# Reshaping a minibinder for a Peribacillus HPt protein

The target was an HPt domain-containing protein from Peribacillus.

Target sequence: MNLVNMEKYKNSLFGNIKNKLSNWLELDGGQTIPAKEIFRFLHSVKGTAGTLQLCGLTAITEQLLDGIDEDSERVWNRTELRNFLFELIEHTSKVIMHTLLSNDKQGHILAPQAFHEENEG

Starting binder: SPARRAIELLIAFFAKYPDLRDRAREAARRGDEEAFRRVVREMAAEDPRYDVPPLEEIARRLFRAD

Predicted starting complex, target first:
């Protein structure tokens, strides 16, 4: 896998995480998030992160999955969602920053204005 | 979407400003919406490219008890 393909797949994963986080944020207060949906998403992130050798993201998804029963009818309240979202945001930020630093020897660091360009949406 | 923009801003800001990140995480852990909104305003003061309204709308949604 060459560097360009690796970056494409990493950016796709980061985009998927951002989309899912934003979808969960847009649920109104009367809607709930089934634990099964969170489990399936984390399981998908773990597999993709492992293939891309994003060890930090793999580790955090494993920790989060340990707290979730796939067969549970449990739903998360706003406090649980809030804590989960910030945990995932922090670790995604660390992984993105680590990726940018690895690319530093080949060019410029991706600037915050990338979010002004409405990336993969 | 304002939520997607808010997520993008938080990810970028958490990577760049660890002290403000830690304060935002602590506010979230305690359910302290006012503390989180204060961090958002400090983020905007540090970097004018940060839009405050999407982050303030997210604060309202996240810190509201169910």
């Amino acid at each position: 896998m060459n560097l360009v393909n690796m970056e494409k797949y990493k950016n796709s994963l980061f985009g998927n995480i951002k989309n899912k986080l934003s979808n969960w944020l847009e649920l109104d207060g009367g809607q709930t998030i089934p634990a099964k949906e969170i489990f399936r998403f984390l399981h998908s992130v773990k597999g993709t992160a492992g293939t891309l050798q994003l060890c930090g993201l793999t580790a955090i998804t494993e920790q989060l999955l340990d707290g979730i029963d796939e067969d549970s009818e449990r739903v998360w309240n706003r406090t649980e969602l809030r804590n989960f979202l910030f945990e995932l945001i922090e670790h995604t930020s660390k992984v993105i920053m680590h990726t940018l630093l690895s690319n530093d020897k080949q060019g410029h660091i991706l600037a915050p204005q990338a979010f002004h360009e409405e990336n993969e949406g | 979407s304002p939520a997607r923009r808010a997520i993008e801003l938080l990810i970028a800001f958490f990577a760049k400003y660890p002290d403000l990140r830690d304060r935002a995480r602590e506010a979230a852990r305690r359910g302290d919406e006012e503390a989180f909104r204060r961090v958002v305003r400090e983020m905007a003061a540090e970097d004018p490219r940060y839009d405050v309204p999407p982050l303030e709308e997210i604060a309202r949604r996240l810190f509201r008890a169910d």

All structures and binding changes described here were predicted computationally, not observed in experiments.

## Around target Lys18 and Leu25

The first binder mutant, Ile7Thr with Ile58Phe, was expected to reduce affinity sharply relative to the starting design. Thr7 gained a hydrogen bond to target Ser22 but lost isoleucine's contact with Leu25, while Phe58 reached beyond target Leu25 to Phe86 and Ile89. Lost nonpolar surface at 7 or crowding at 58 may have been responsible.

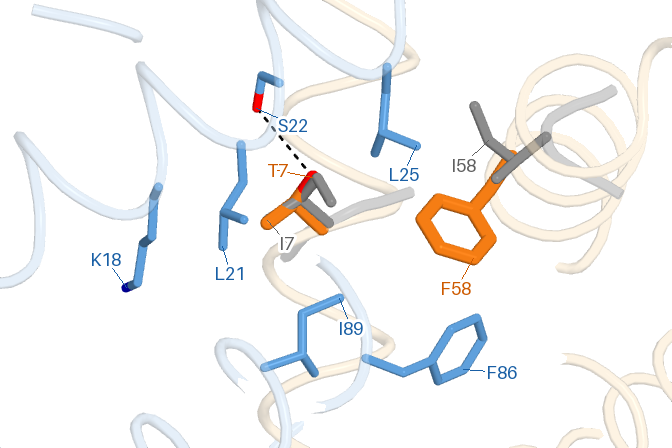
Ile7Thr and Ile58Phe near target Ser22, Leu25 and Phe86, with old side chains gray, new ones orange and target residues blue. Here and below, any dashes link polar atoms that lie close in one sampled model; the text goes by what most predictions agree on, which may be fewer bonds.

Ile7Glu with Ala28Gln was a far poorer predicted binder. No reliable complex emerged, but Ile7 had rested against target Leu21 and Leu25, where burying a charge would probably be costly.

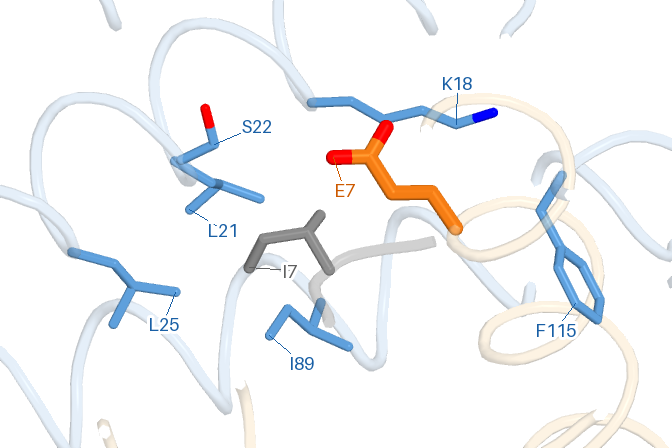
Ile7Glu, laid onto the earlier design's pose, near target Leu21 and Leu25.

Glu8Arg plus Ile11Thr was predicted to be strongly deleterious, and its placement was uncertain. Glu8 had formed a salt bridge with target Lys18, so arginine may have turned attraction into repulsion. Threonine also offered less nonpolar surface where Ile11 had met target Lys18 and Ser93.

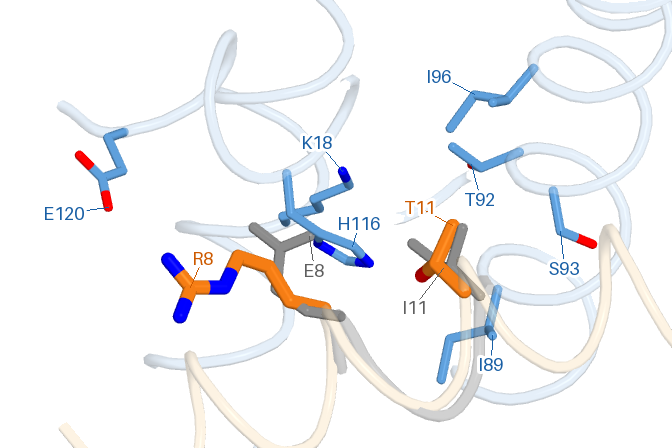
Ile11Thr and Glu8Arg near target Lys18 and Ser93.

## Along target Arg78 to Met97

Gly31Ala with Arg61Phe was expected to be a weaker binder. Position 31 still only grazed target Arg82, and Phe61 gained a backbone hydrogen bond to target Arg78. Binder Ile11 lost its backbone bond to target Ser93, but the contacts offered no clear explanation.

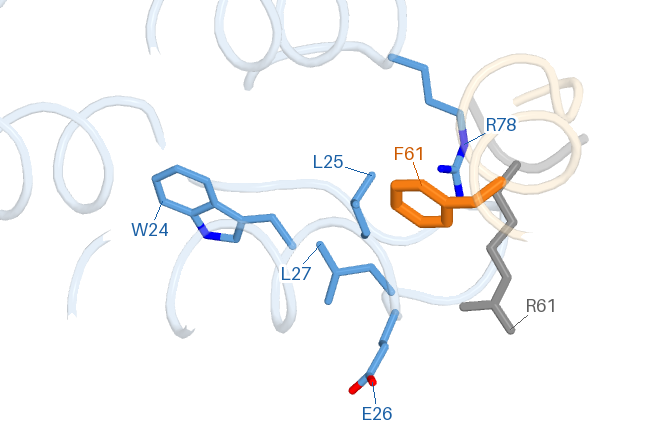
Arg61Phe near target Leu25, Glu26 and Arg78.

Combining Phe36Met and Leu62Tyr was expected to reduce affinity greatly. Both original residues had touched target Phe86, with Leu62 also meeting target Leu25 and Arg82. The mutant could not be placed reliably, perhaps because this largely nonpolar cluster no longer fitted together.

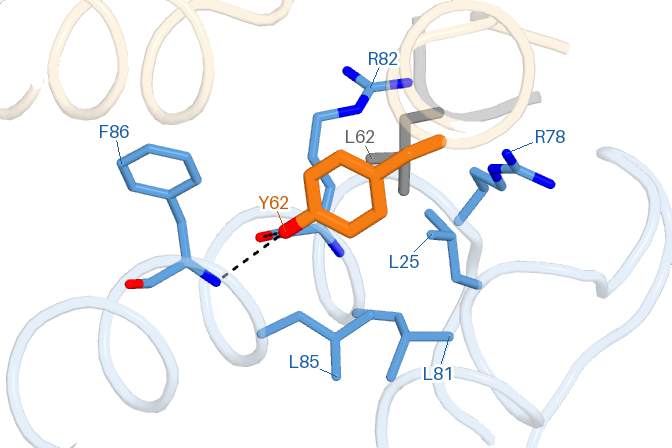
Leu62Tyr near target Leu25, Arg82 and Phe86.

Ala15Met with Ala24Val was predicted to be beneficial and replaced the starting design as the current lead. Ala15 had reached only target Met97, whereas methionine also lay against Ser93 and Ile96. Val24 met target Phe86, where alanine had made no lasting contact. Either larger side chain may have helped by covering more hydrophobic surface.

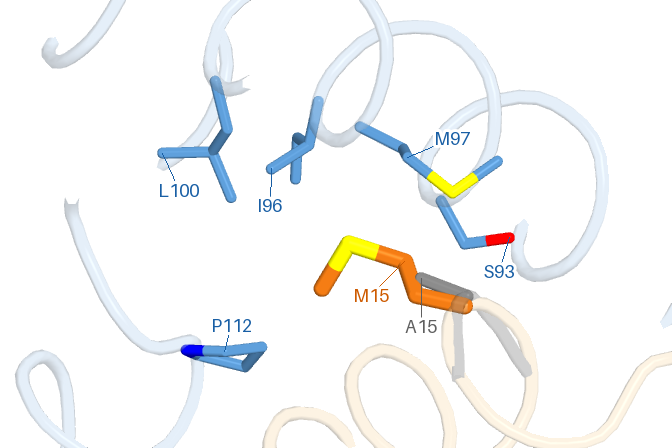
Ala15Met near target Ser93, Ile96 and Met97.

Adding Arg25Met and Glu46Arg was expected to enhance affinity, and both were carried forward. Met25 gave up arginine's salt bridge to target Glu90 but nestled against Phe86, Glu87 and Glu90, suggesting that fit mattered more than charge here. Position 46 had no persistent target contact before or after, though an indirect contribution remained possible.

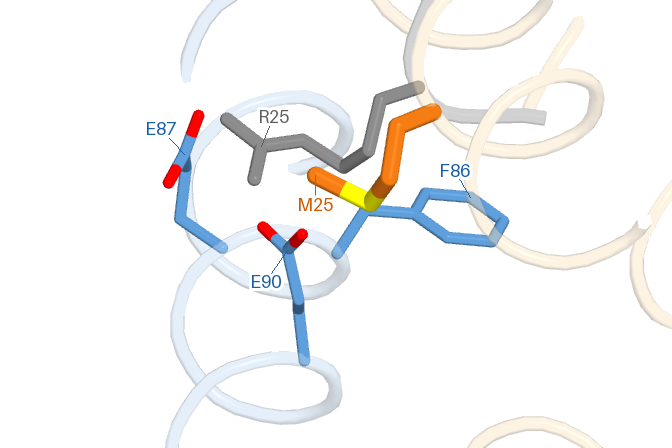
Arg25Met near target Phe86, Glu87 and Glu90.

Met15Leu with Arg21Lys was a poorer predicted binder than the current lead. Lys21 preserved the salt bridge to target Glu90, but Leu15 lost touch with target Ile96. Branched leucine may have lacked the reach of flexible methionine.

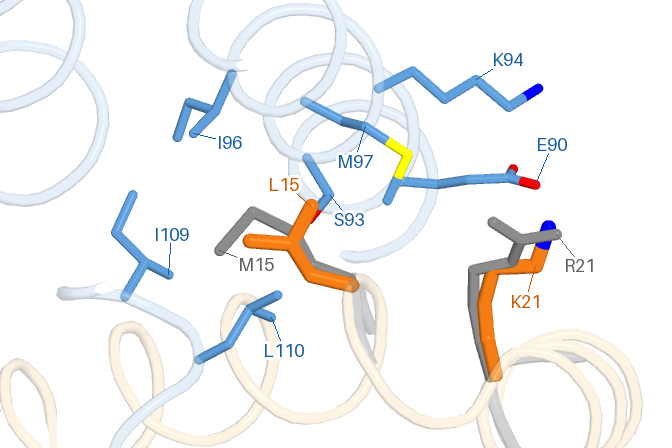
Met15Leu and Arg21Lys near target Glu90, Ile96 and Met97.

## Beside target Asn19 and Ser22

Arg4Tyr with Arg64His was predicted to be neutral and was not kept. Tyr4 lay along target Lys18, Asn19 and Ser22, losing a hydrogen bond to Asn19 but removing a positive charge near Lys18, effects that may have cancelled. Position 64 still only brushed target Arg78.

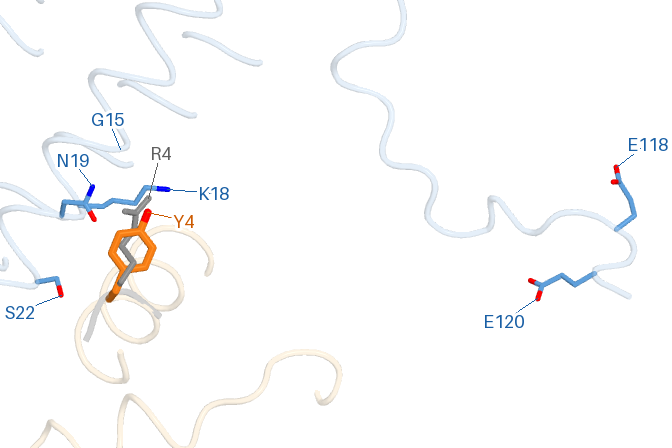
Arg4Tyr near target Lys18, Asn19 and Ser22.

The triple mutant Arg4Asn, Met15Trp and Val24Phe was expected to be a much weaker binder. Asn4 hydrogen-bonded to target Asn19 and Ser22 but no longer leaned on Lys18. Trp15 traded target Ser93 and Ile96 for Leu101, while Phe24 stayed against target Phe86. The bulky rings may have fitted poorly, although no mutation was tested alone.

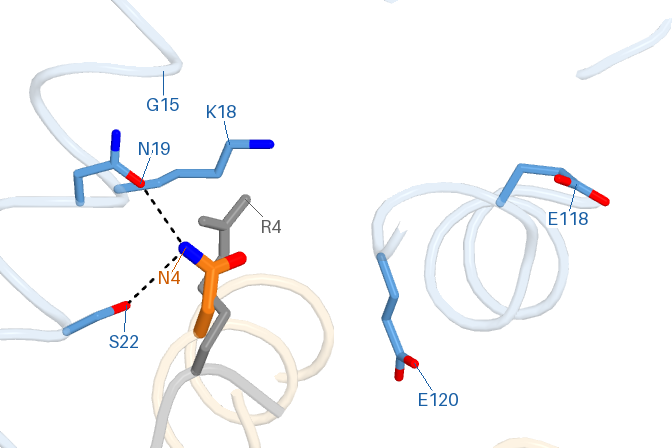
Arg4Asn near target Lys18, Asn19 and Ser22.

## Around target Glu26 and Arg82

Arg21Glu with Arg61Tyr was predicted to be deleterious. Glu21 formed a salt bridge with target Lys94 but put a negative charge beside Glu90, its former partner. Tyr61 exchanged a hydrogen bond to the backbone of target Glu26 for contacts with Leu25 and Arg78. Repulsion at 21 or the ring at 61 could have been the cause.

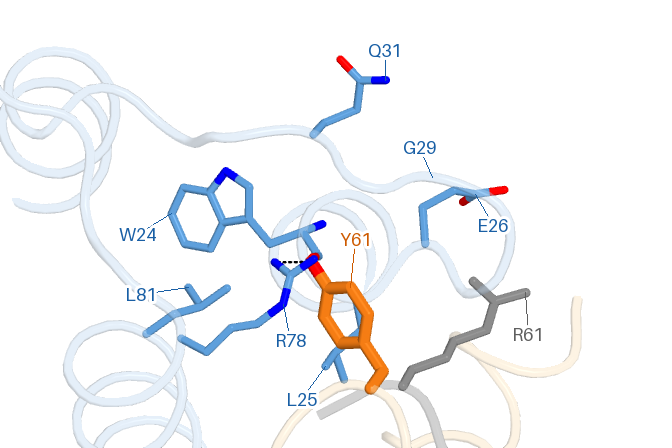
Arg61Tyr near target Leu25, Glu26 and Arg78.

Ala28Val plus Arg61Glu was expected to leave affinity about the same, so the current lead stood. Val28 kept the backbone hydrogen bond to target Arg82 and added packing against it. Glu61 lost the bond to target Glu26, suggesting that it was dispensable or that valine compensated.

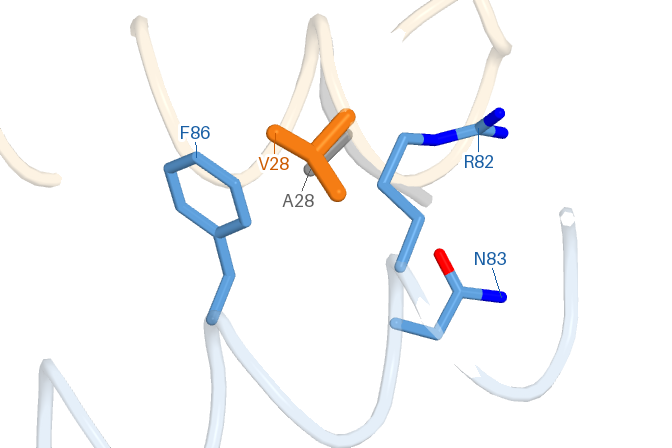
Ala28Val near target Arg82, Asn83 and Phe86.

Ala28His and Leu62Phe together gave a far poorer predicted binder. His28 added contacts with target Arg82 and Asn83, and Phe62 with target Phe86, but binder Val24 lost its hold on Phe86. The rings may have made their contacts by displacing neighbours.

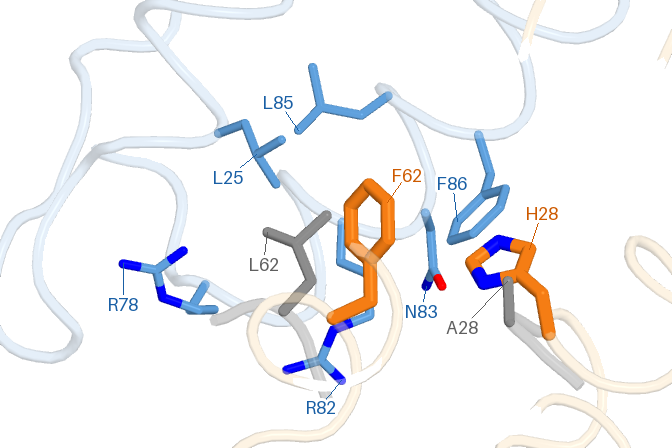
Leu62Phe and Ala28His near target Arg82, Asn83 and Phe86.

Ala3Leu with Phe63Gln was expected to reduce affinity severely and yielded no dependable structure of the complex. Ala3 had sat against target Ser22, Leu25 and Glu26, perhaps with little room to grow. Glutamine removed the ring that had met target Arg82 and Phe86.

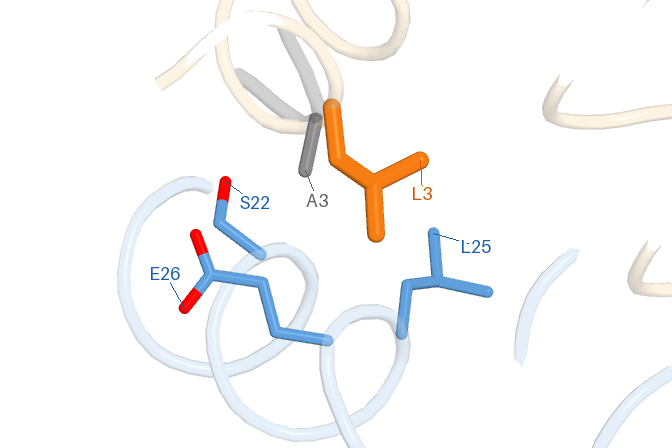
Ala3Leu near target Ser22, Leu25 and Glu26.

Paired with Arg61Met, Ala3Leu was predicted to be highly deleterious. Leu3 lost contact with target Ser22, as did the backbone of binder Arg4, and Met61 shifted from target Glu26 to Leu25 and Arg78. Both Leu3 mutants thus pointed toward a small residue at 3, without proving the need.

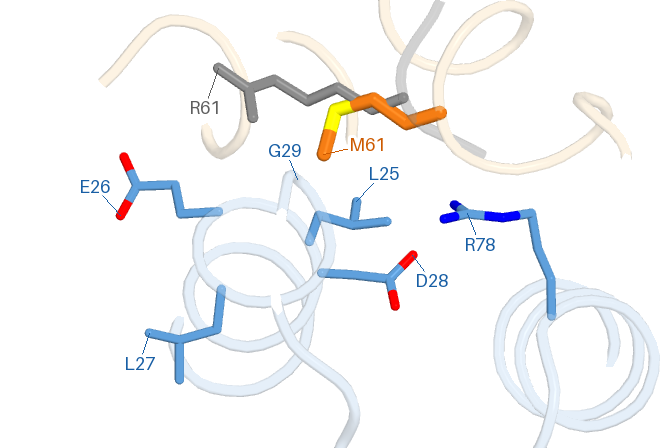
Arg61Met near target Leu25, Glu26 and Arg78.

## From target Leu21 and Ile96 to the rim

Ile11Phe, Phe13Met and Ile58Ala together were expected to make a stronger binder, which became the current lead. Phe11 kept isoleucine's contacts with target Lys18 and Ser93 and extended to Leu21, Ile89, Thr92 and Ile96. Position 13 stayed off the interface, and Ala58 still touched target Leu25. A ring filling nonpolar space between target helices was the likeliest explanation, though its effect was not isolated.

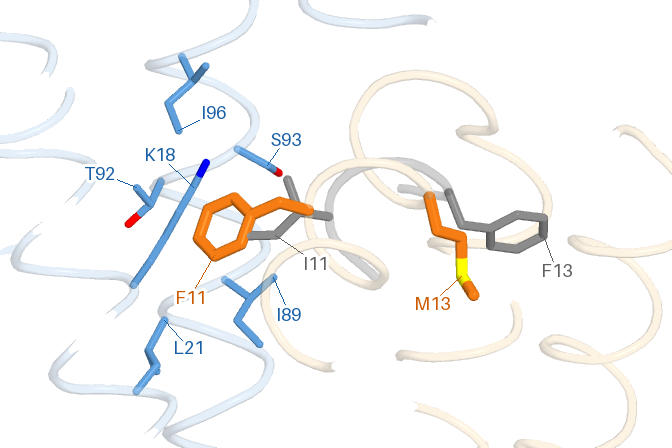
Ile11Phe and Phe13Met with target Leu21, Ile89, Thr92 and Ile96.

Glu8Asp with Asp51Tyr was predicted to be neutral and was not retained. The shorter Asp8 lost packing against target Lys18 and Phe115 but held the Lys18 salt bridge, suggesting that charge mattered more than length. Position 51 only skimmed the target loop around Phe115 in either form.

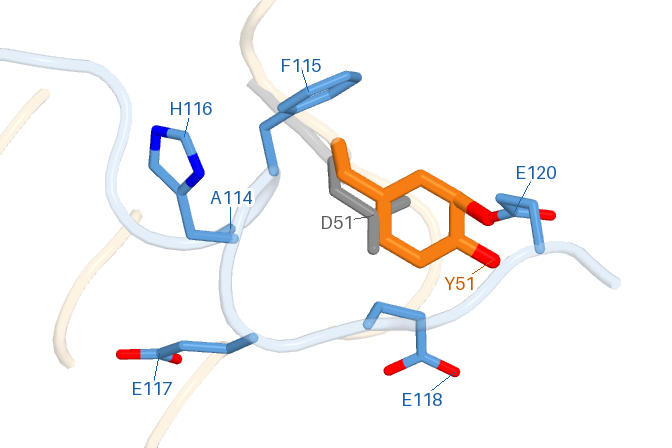
Asp51Tyr near target Ala114, Phe115 and His116.

Met15Leu, Leu62Met and Phe63Gln were jointly expected to reduce affinity steeply. Leu15 again lost target Ile96, and Gln63 lost target Phe86 while scarcely reaching Arg82. Met62 gained contact with target Arg82, apparently too little to compensate.

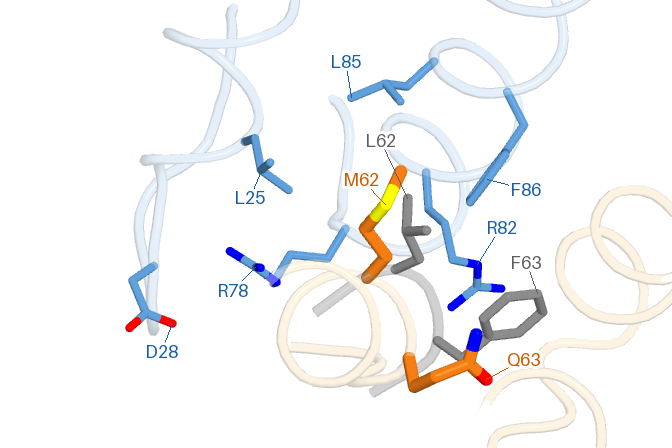
Leu62Met and Phe63Gln near target Arg82, Leu85 and Phe86.

## The whole interface

The best design carried Ile11Phe, Phe13Met, Ala15Met, Ala24Val, Arg25Met, Glu46Arg and Ile58Ala. It was a far better predicted binder than the start, with a confidently modelled interface.

Final binder: SPARRAIELLFAMFMKYPDLRDRVMEAARRGDEEAFRRVVREMAARDPRYDVPPLEEAARRLFRAD

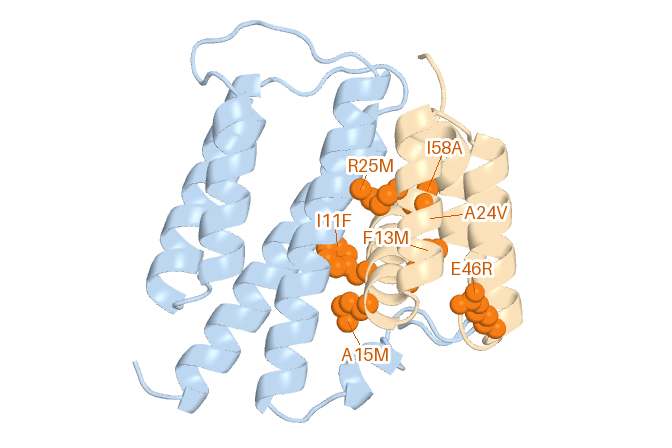
The final complex, with the target pale blue, the binder pale orange and side chains that differ from the start as orange spheres.

The predictions favored a binder with a closely fitted hydrophobic face. Binder Ile7 covered target Leu21 and Leu25, aromatic Phe11 spanned target Leu21 to Ile96, and long, flexible Met15 reached target Ile96 and Met97. Target Phe86 was surrounded by the binder's nonpolar Leu10, Val24, Met25, Ala28, Phe36, Leu62 and Phe63. Alongside this core, the better predicted designs had an acidic residue at binder position 8, facing target Lys18, and small side chains at 3, 28 and 58.

Because mutations came in groups, the warnings are inferences. In the binder, the predictions argued against polar residues at 7, 11 and 63, charge reversal at 8 or 21, leucine at 3 or 15, and aromatic rings at 15, 24, 28, 58, 61 or 62. Extra contacts alone were no guide: added bulk seemed favored only where the target had room for it.